A protein surface that mixes exposed backbone, greasy side chains and charged groups poses a difficult chemical problem. A binder must replace the hydrogen bonds that water supplied and cover the nonpolar patches without stranding a charge. The site studied here, on the bacterial enzyme 3-deoxy-8-phosphooctulonate synthase, was such a surface, and it was approached with a 64-residue minibinder. All the structures and binding outcomes below were computational predictions, and none was measured experimentally.

Target sequence: MKPWRKTGAVINVKKPQFVSPGQMGNIVDKFKEGGNEKVILCDRGANFGYDNLVVDMLGFSIMKKVSGNSPVIFDVTHALQCRDPFGAASGGRRAQVAELARAGMAVGLAGLFIEAHPDPEHAKCDGPSALPLAKLEPFLKQMKAIDDLVKGFEELDTSK

Starting binder sequence: MKVQIPFGDKDLSEEAKKLFDEKFEEALKEVRKVVKAVKEGKKATAKLELDDGKYYFIFRIKIN

Structure prediction before any mutation:
């Protein structure tokens, strides 16, 4: 059993790939029982088959609900990791970072977590899914534009 | 390099949106400084925290 953290600290809790979004409620409850009221949840993909991760876009809102409205962030570059049988994991998944991030931002996220690298083709690890560092600012501006749009929407009441 | 950028939740108020917009601009300034430092071969980190009792968030850049 790990010792609990002091009250007042902001805690970033990453969802394991084998845990459902709903199960994160129990994990958050344990942190809150330990005096950690300020919890941020991070989704980074879920197991799908042998070599792939997929993102359950419904999971963001589920985690927010079961955690009592904790902020939910999305680790985009981790969710794009995959096994390539030829050992060349570069290019294809990195090219999809922006489109996956835009999809997550359209759901409504509290933030993003990404891996960026000045030379991702020669990175020792995470290079195949890492955003080139030179693209970081234009990428964030695109995400901010979507965030502004989504936050401007009035909530649709579907109960009537 | 690991980057965590705060956008904030869906706004329930104009004041909350303004707060997170301000933090986003602060984060962009830090991104520019880190990018410049890395291009010069230097190590760089940045961390900004928001904790005003109701809203809390961490912006973070760390070079591995």
């Amino acid at each position: 059993m790990k010792p609990w953290r002091k009250t007042g600290a902001v805690i970033n809790v990453k969802k394991p790939q084998f845990v459902s979004p709903g199960q994160m409620g129990n994990i958050v409850d344990k942190f809150k029982e330990g005096g950690n009221e300020k919890v941020i949840l991070c989704d980074r993909g879920a197991n799908f088959g042998y070599d792939n991760l997929v993102v359950d876009m419904l999971g963001f809102s589920i985690m927010k609900k079961v955690s009592g409205n904790s902020p939910v962030i999305f680790d985009v570059t981790h969710a794009l990791q995959c096994r390539d049988p030829f050992g060349a994991a570069s290019g294809g998944r990195r090219a999809q970072v922006a489109e996956l991030a835009r999809a997550g931002m359209a759901v409504g996220l509290a933030g993003l977590f990404i891996e960026a690298h000045p030379d991702p083709e020669h990175a020792k690890c995470d290079g195949p899914s890492a955003l080139p560092l030179a693209k970081l600012e234009p990428f964030l501006k695109q995400m901010k534009a979507i965030d502004d749009l989504v936050k401007g929407f009035e909530e649709l009441d579907t109960s009537k | 390099m690991k980057v965590q950028i705060p956008f904030g939740d869906k706004d329930l108020s104009e004041e909350a949106k303004k707060l997170f917009d301000e933090k986003f601009e602060e984060a962009l300034k830090e991104v520019r400084k880190v990018v410049k430092a890395v291009k010069e071969g230097k190590k760089a980190t940045a961390k900004l925290e928001l904790d005003d009792g109701k809203y809390y968030f961490i912006f973070r850049i760390k070079i591995n």

In the starting model, the binder's first strand paired with the target's backbone at L112, I114 and A116. The following loop placed binder F7 among nonpolar and charged side chains. The binder's helix lay along the target helix bearing L133, L136, L140 and K144, while binder Y56 covered a patch around target I40. Each round applied one or more swaps to the incumbent, the best design up to that point.

The first round tested R32A, and the modelled interface was essentially unchanged. The binder's arginine had formed a salt bridge with target E137 but also sat near the like charge of K141; alanine kept no steady contact. Attraction and repulsion may have roughly cancelled. The starting design remained the incumbent.

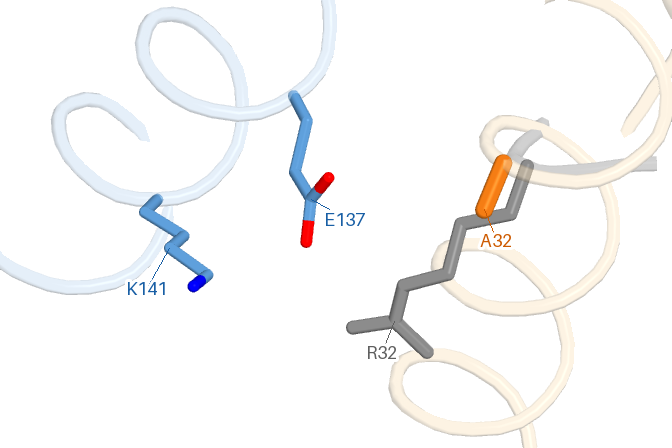
R32A beside target E137 and K141, with the old side chain gray, the new one orange and target residues blue. Dashes in these pictures mark polar contacts in a single prediction; some don't hold up in repeat predictions, and the text doesn't count them.

With V3A, Q4A and D9G in round 2, the modelled interface deteriorated. A3 preserved the backbone pairing with target I114 but lost valine's side-chain contact. A4 gave up the hydrogen bond to target N12 and most of the contact with I73 and F113. G9 exchanged a salt bridge to target K64 for a backbone bond to L109, although binder D11 took over K64. Stripping side chains from the strand probably cost buried surface, but no swap was isolated.

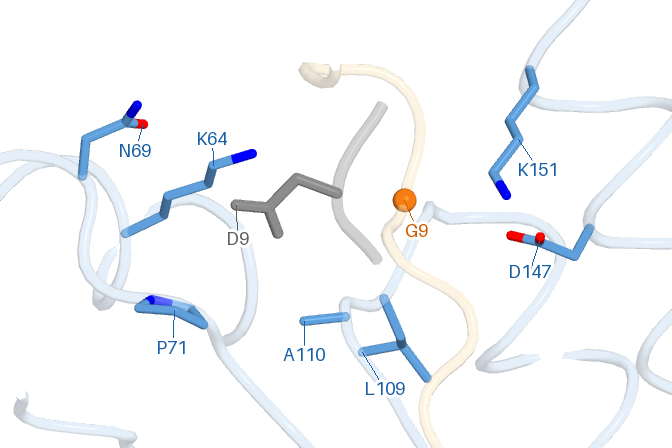
D9G, with target residues including K64, L109 and A110.

Round 3 combined M1I, Q4M and F57L, leaving the design about as likely to bind, by the model. I1 retained the backbone pairing with target A116 and the contact with L133, while a backbone bond to E115 disappeared. M4 rested against target F113 without glutamine's bond to N12, which suggested that this bond was dispensable. Position 57 had no steady contact in either form. The swaps were not kept.

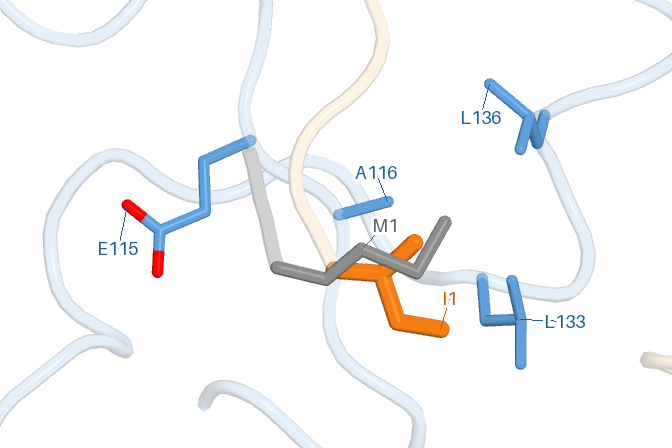
M1I among target E115, A116, L133 and L136.

K2M, in round 4, made no appreciable difference to the modelled interface and was set aside. Lysine and methionine both lay against target F113, so that contact apparently did not require a positive charge.

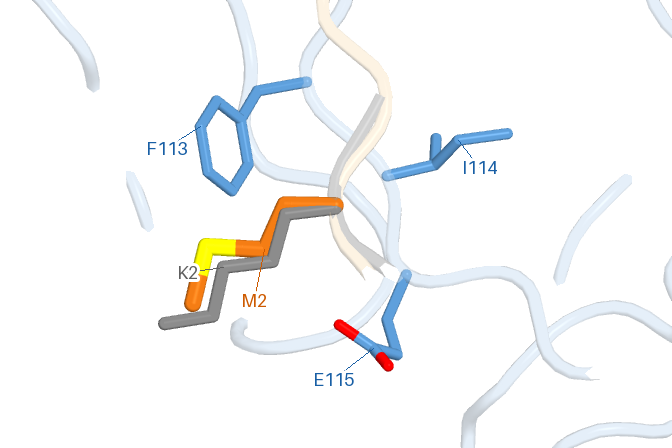
K2M next to target F113, I114 and E115.

Round 5 introduced F7V, and the binder became less likely to bind, by the model. The phenylalanine had nestled among target M105, G111, L112, M143, K144 and D147, with its backbone bonded to A110 and K151. Valine made only a backbone hydrogen bond to target N69. The binder shifted, M1 lost its pairing with target A116, and binder I58 paired with L112. A small branched side chain presumably could not fill the pocket that had held the first strand in register.

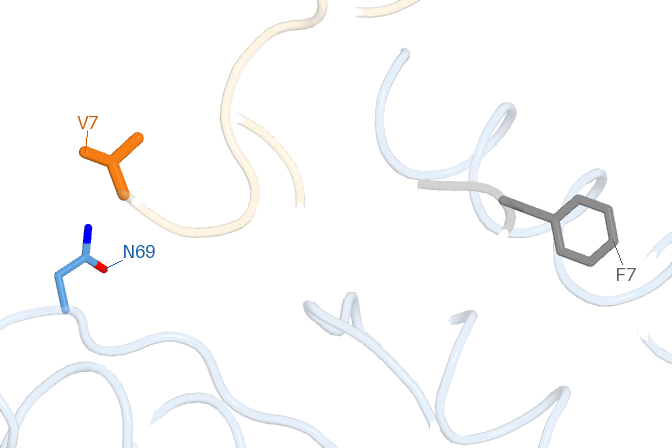
F7V near target N69, with the old binder laid onto the new pose.

The modelled interface held level in round 6 under Q4T, F24Y and F57L. Y24 kept phenylalanine's contacts with target L140 and K144 and added hydrogen bonding to the backbone of L140 and K141. T4 lost the bond to target N12 and only grazed I73 and F113, while L57 stayed clear of the target. A gain may have offset a loss, or neither mattered much. The incumbent stood.

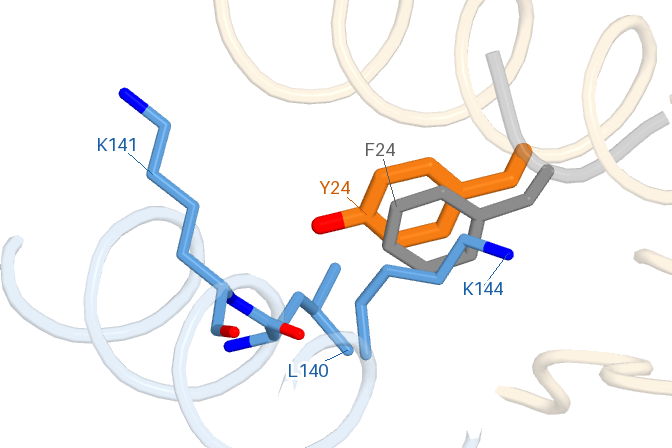
F24Y against target L140, K141 and K144.

Round 7 brought K2D, Q4M and P6M, and the modelled interface improved. Proline had scarcely reached the target, whereas M6 spread across I40, P71, I73 and A110. M4 covered target I73 and F113, and D2 stayed against F113 despite the nearby like charge of E115. A flexible, nonpolar methionine suited the hydrophobic patch, and removing proline may also have eased the strand's geometry. P6M was thus a plausible contributor, though it was never tested alone. All three swaps entered the new incumbent.

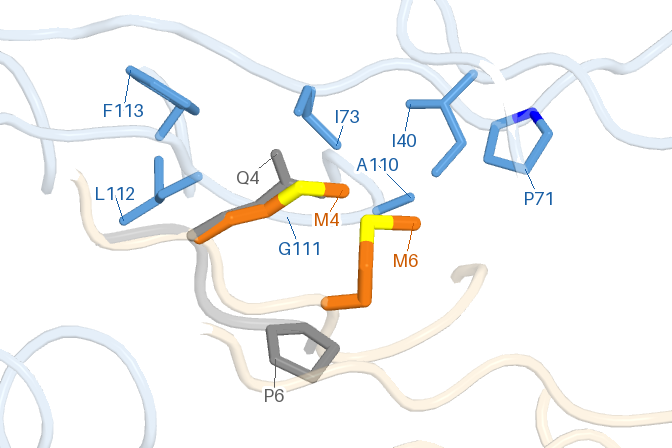
Q4M and P6M over target residues including I40, P71, I73, A110 and F113.

In round 8, M1F, M6Y and D52W produced a design less likely to bind, by the model. F1 reproduced methionine's contacts, but Y6 held only target P71 and A110, losing I40 and I73. W52, replacing an aspartate that had hardly met the target, settled on V10, K38, I40 and P71, and the salt bridge from binder D51 to target K38 vanished. The new rings may have fitted this patch less well than the arrangement they disturbed.

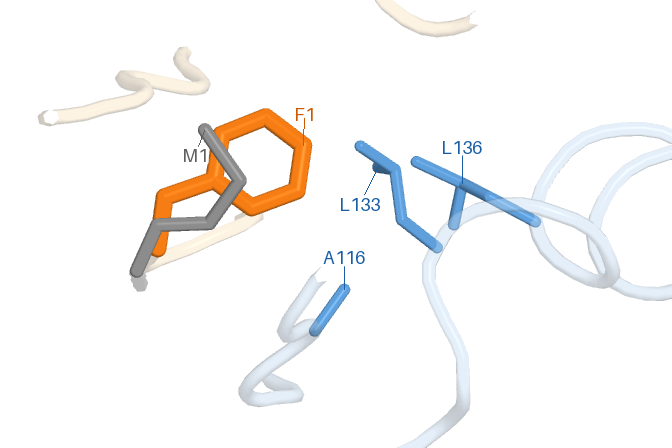
M1F beside target A116, L133 and L136.

D9E, L12I and F59L followed in round 9, with no clear change in the modelled interface. The longer E9 maintained the salt bridge to target K64 and also reached P71. I12 lost leucine's contact with target K151, and L59 lost a faint one with L140. These small exchanges may have balanced, and none was adopted.

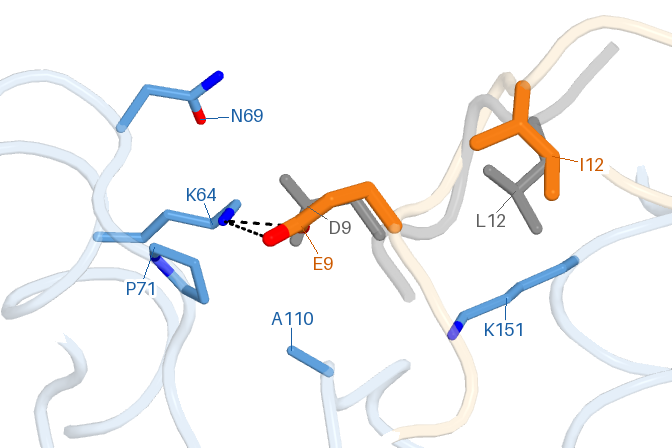
D9E and L12I, with target residues including K64, P71 and K151.

Round 10 joined D9E to T45S and K62E, and the result was more likely to bind, by the model. E9 again engaged target K64 and P71. Elsewhere, binder F7 gained contact with target G111 and binder E49 with T7, while binder K10 moved from V150 to K151. Positions 45 and 62 made no steady contact before or after. Since D9E had brought no gain in different company, the contacts did not single out a cause. This design became the incumbent.

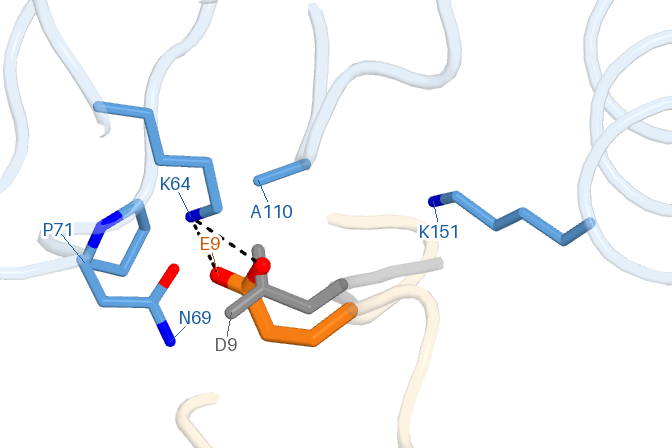
D9E near target K64, N69, P71, A110 and K151.

The modelled interface deteriorated when round 11 applied D2M, D51M and Y56L. M2 removed the charge repulsion with target E115 and touched both it and F113. However, M51 could not form aspartate's salt bridge to target K38, and L56 lost all of tyrosine's contacts with V10, K38, I40 and P71. Releasing this flank of the site probably outweighed any benefit at position 2.

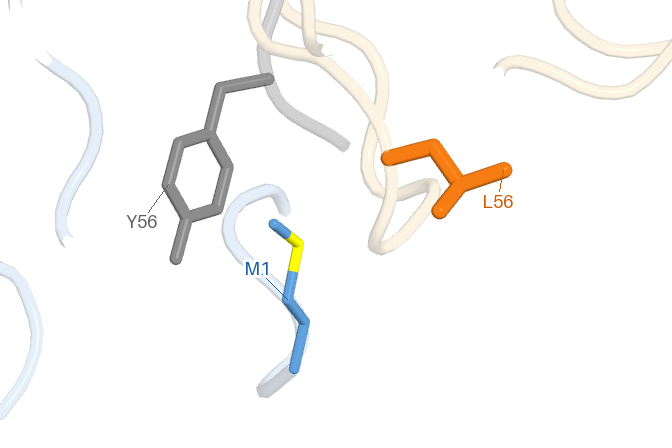
Y56L near the target's M1, with the old binder laid onto the new pose.

Round 12 comprised E9Q, V31W and E49R, which made the design far less likely to bind, by the model. Neutral Q9 traded the salt bridge with target K64 for a hydrogen bond to the backbone of N69. R49 lost glutamate's hydrogen bond to target T7. W31 touched target L136 and L140 where valine had touched L136 and E137, and its bulk may have pushed the helices apart. The loss could not be assigned to any one swap.

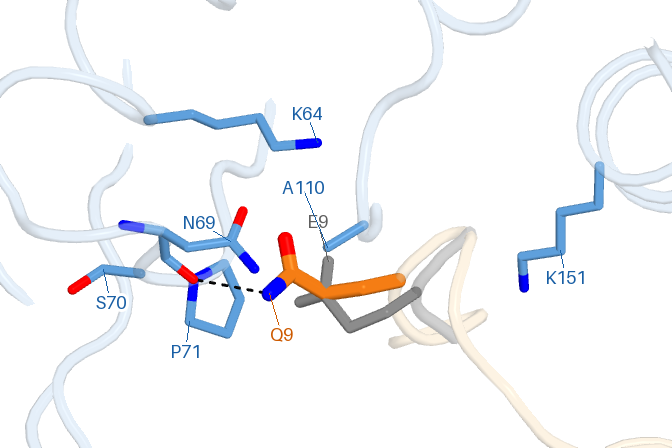
E9Q, with target residues including K64, N69 and P71.

L12M alone improved the modelled interface in round 13 and was carried forward. Neither leucine nor methionine made steady contact with the target in this background, and binder E9 even lost its contact with target P71. The contacts did not explain the gain; an effect on the binder's own loop was one possibility.

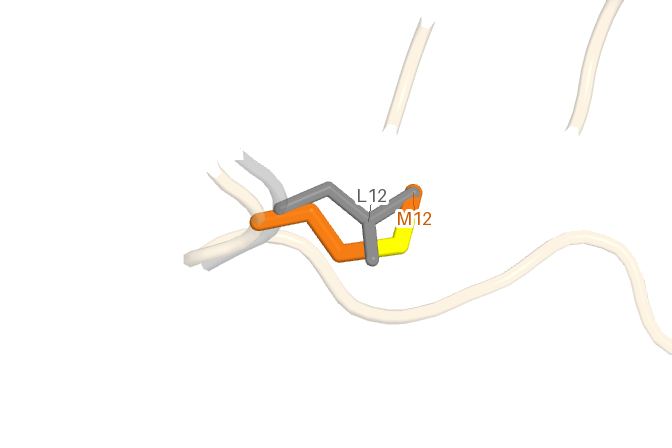
L12M, with no target residue close enough to be drawn.

With V3I, M6E and E25K in round 14, the modelled interface deteriorated sharply. I3 added target A116 to valine's contacts, and position 25 remained away from the target. E6, however, largely withdrew from the patch that methionine had covered. The pose shifted, separating binder D51 from target K38 and binder Y56 from I40. A carboxylate is costly to bury against nonpolar side chains, which made M6E the likeliest cause, although an unproven one.

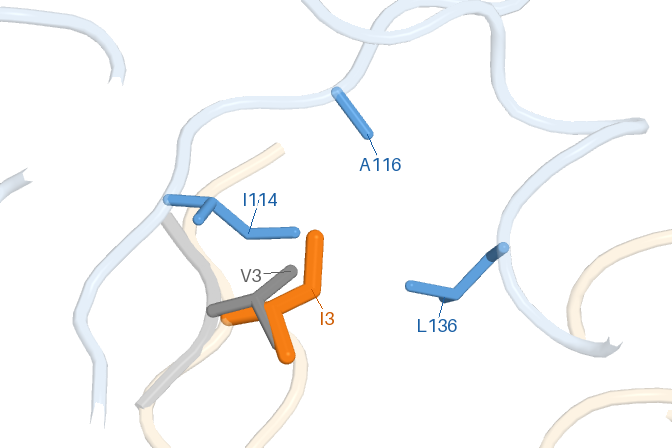
V3I against target I114, A116 and L136.

Round 15 tested K17Y, and the design was neither clearly more nor less likely to bind, by the model. Lysine had paired with target D148 while lying near the like charge of K144. Tyrosine instead hydrogen-bonded to D147 and leaned on K151. This charged edge seemed to accept either arrangement, and the incumbent kept its lysine.

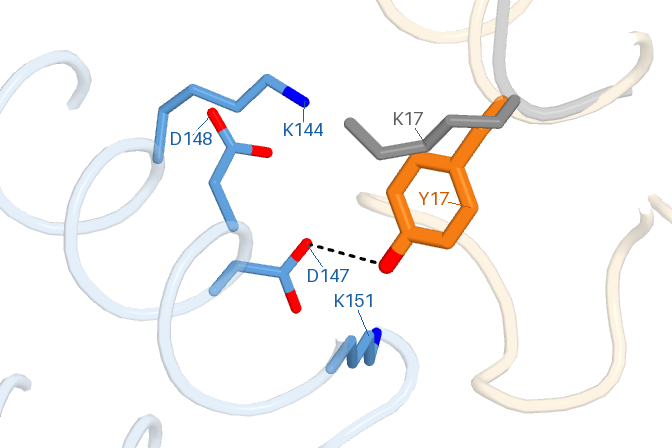
K17Y among target K144, D147, D148 and K151.

In round 16, G8W, K17Y and L28Y lowered the modelled likelihood of binding. W8 hydrogen-bonded to target D147 and D148 and lay against K151, but lost glycine's backbone pairing with A110. Y17 now only brushed the target. Y28 added target E137 to leucine's contacts, while binder F24 lost L140. Because K17Y alone had been neutral, the other swaps or their combination with it were implicated, perhaps through distortion of the loop or crowding of the helix.

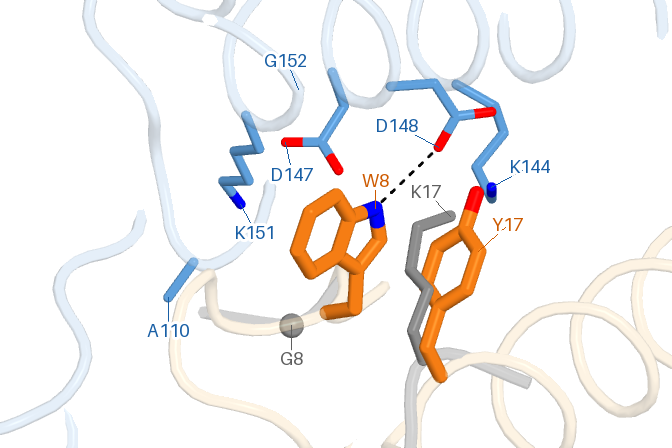
G8W and K17Y, with target residues including A110, D147, D148 and K151.

Y56D, in round 17, caused the modelled interface to deteriorate. Aspartate found a salt bridge with target R5 but abandoned V10, K38, I40 and P71. The disturbance reached the loop, where binder F7 lost target G111 and L112, and binder G8 lost its bond to A110. Together with the leucine of round 11, this suggested that the patch needed the reach and broad face of a ring.

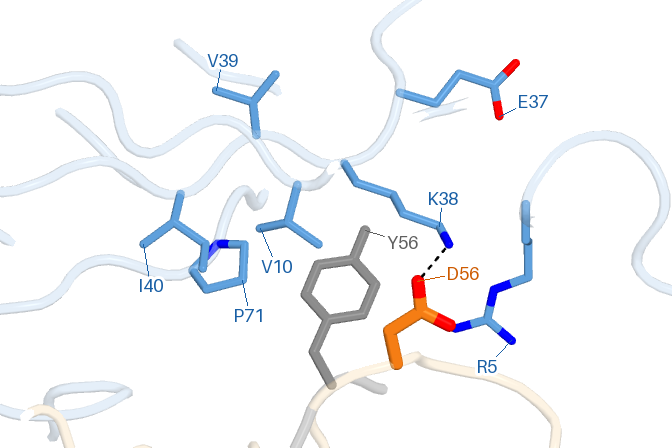
Y56D, with target residues including R5, V10, K38, I40 and P71.

The best design overall was that of round 13, carrying K2D, Q4M, P6M, D9E, L12M, T45S and K62E. Its interface was predicted with confidence, and it was far more likely to bind, by the model, than the starting design.

Final binder sequence: MDVMIMFGEKDMSEEAKKLFDEKFEEALKEVRKVVKAVKEGKKASAKLELDDGKYYFIFRIEIN

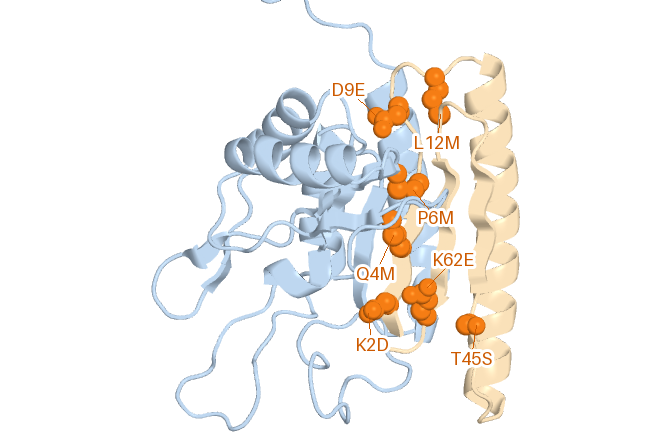
The final complex, with the target pale blue, the binder pale orange and side chains that differ from the start shown as orange spheres.

The predictions favored a binder whose first strand and loop paired with the target's backbone from A110 to A116, supported by nonpolar side chains. Single swaps gave the clearest evidence for a large aromatic residue at binder position 7, in the pocket by target M105, L112 and M143, and another at 56, over V10, K38, I40 and P71. Grouped swaps pointed to methionine at 6, valine at 3, glycine at 8, and acidic residues at 9 and 51 facing target K64 and K38. Methionine at 12 was favored without any steady contact. Binder F24, L28, V31 and V35 covered the leucines of the target helix, while positions 2, 17 and 32 tolerated the loss of their charges.

The predictions disfavored shrinking binder residues 7 or 56 and, less certainly, placing a charge or ring at 6, trimming the strand to alanine, or forcing tryptophan into 8, 31 or 52. New polar contacts did not rescue designs that gave up nonpolar coverage or backbone pairing.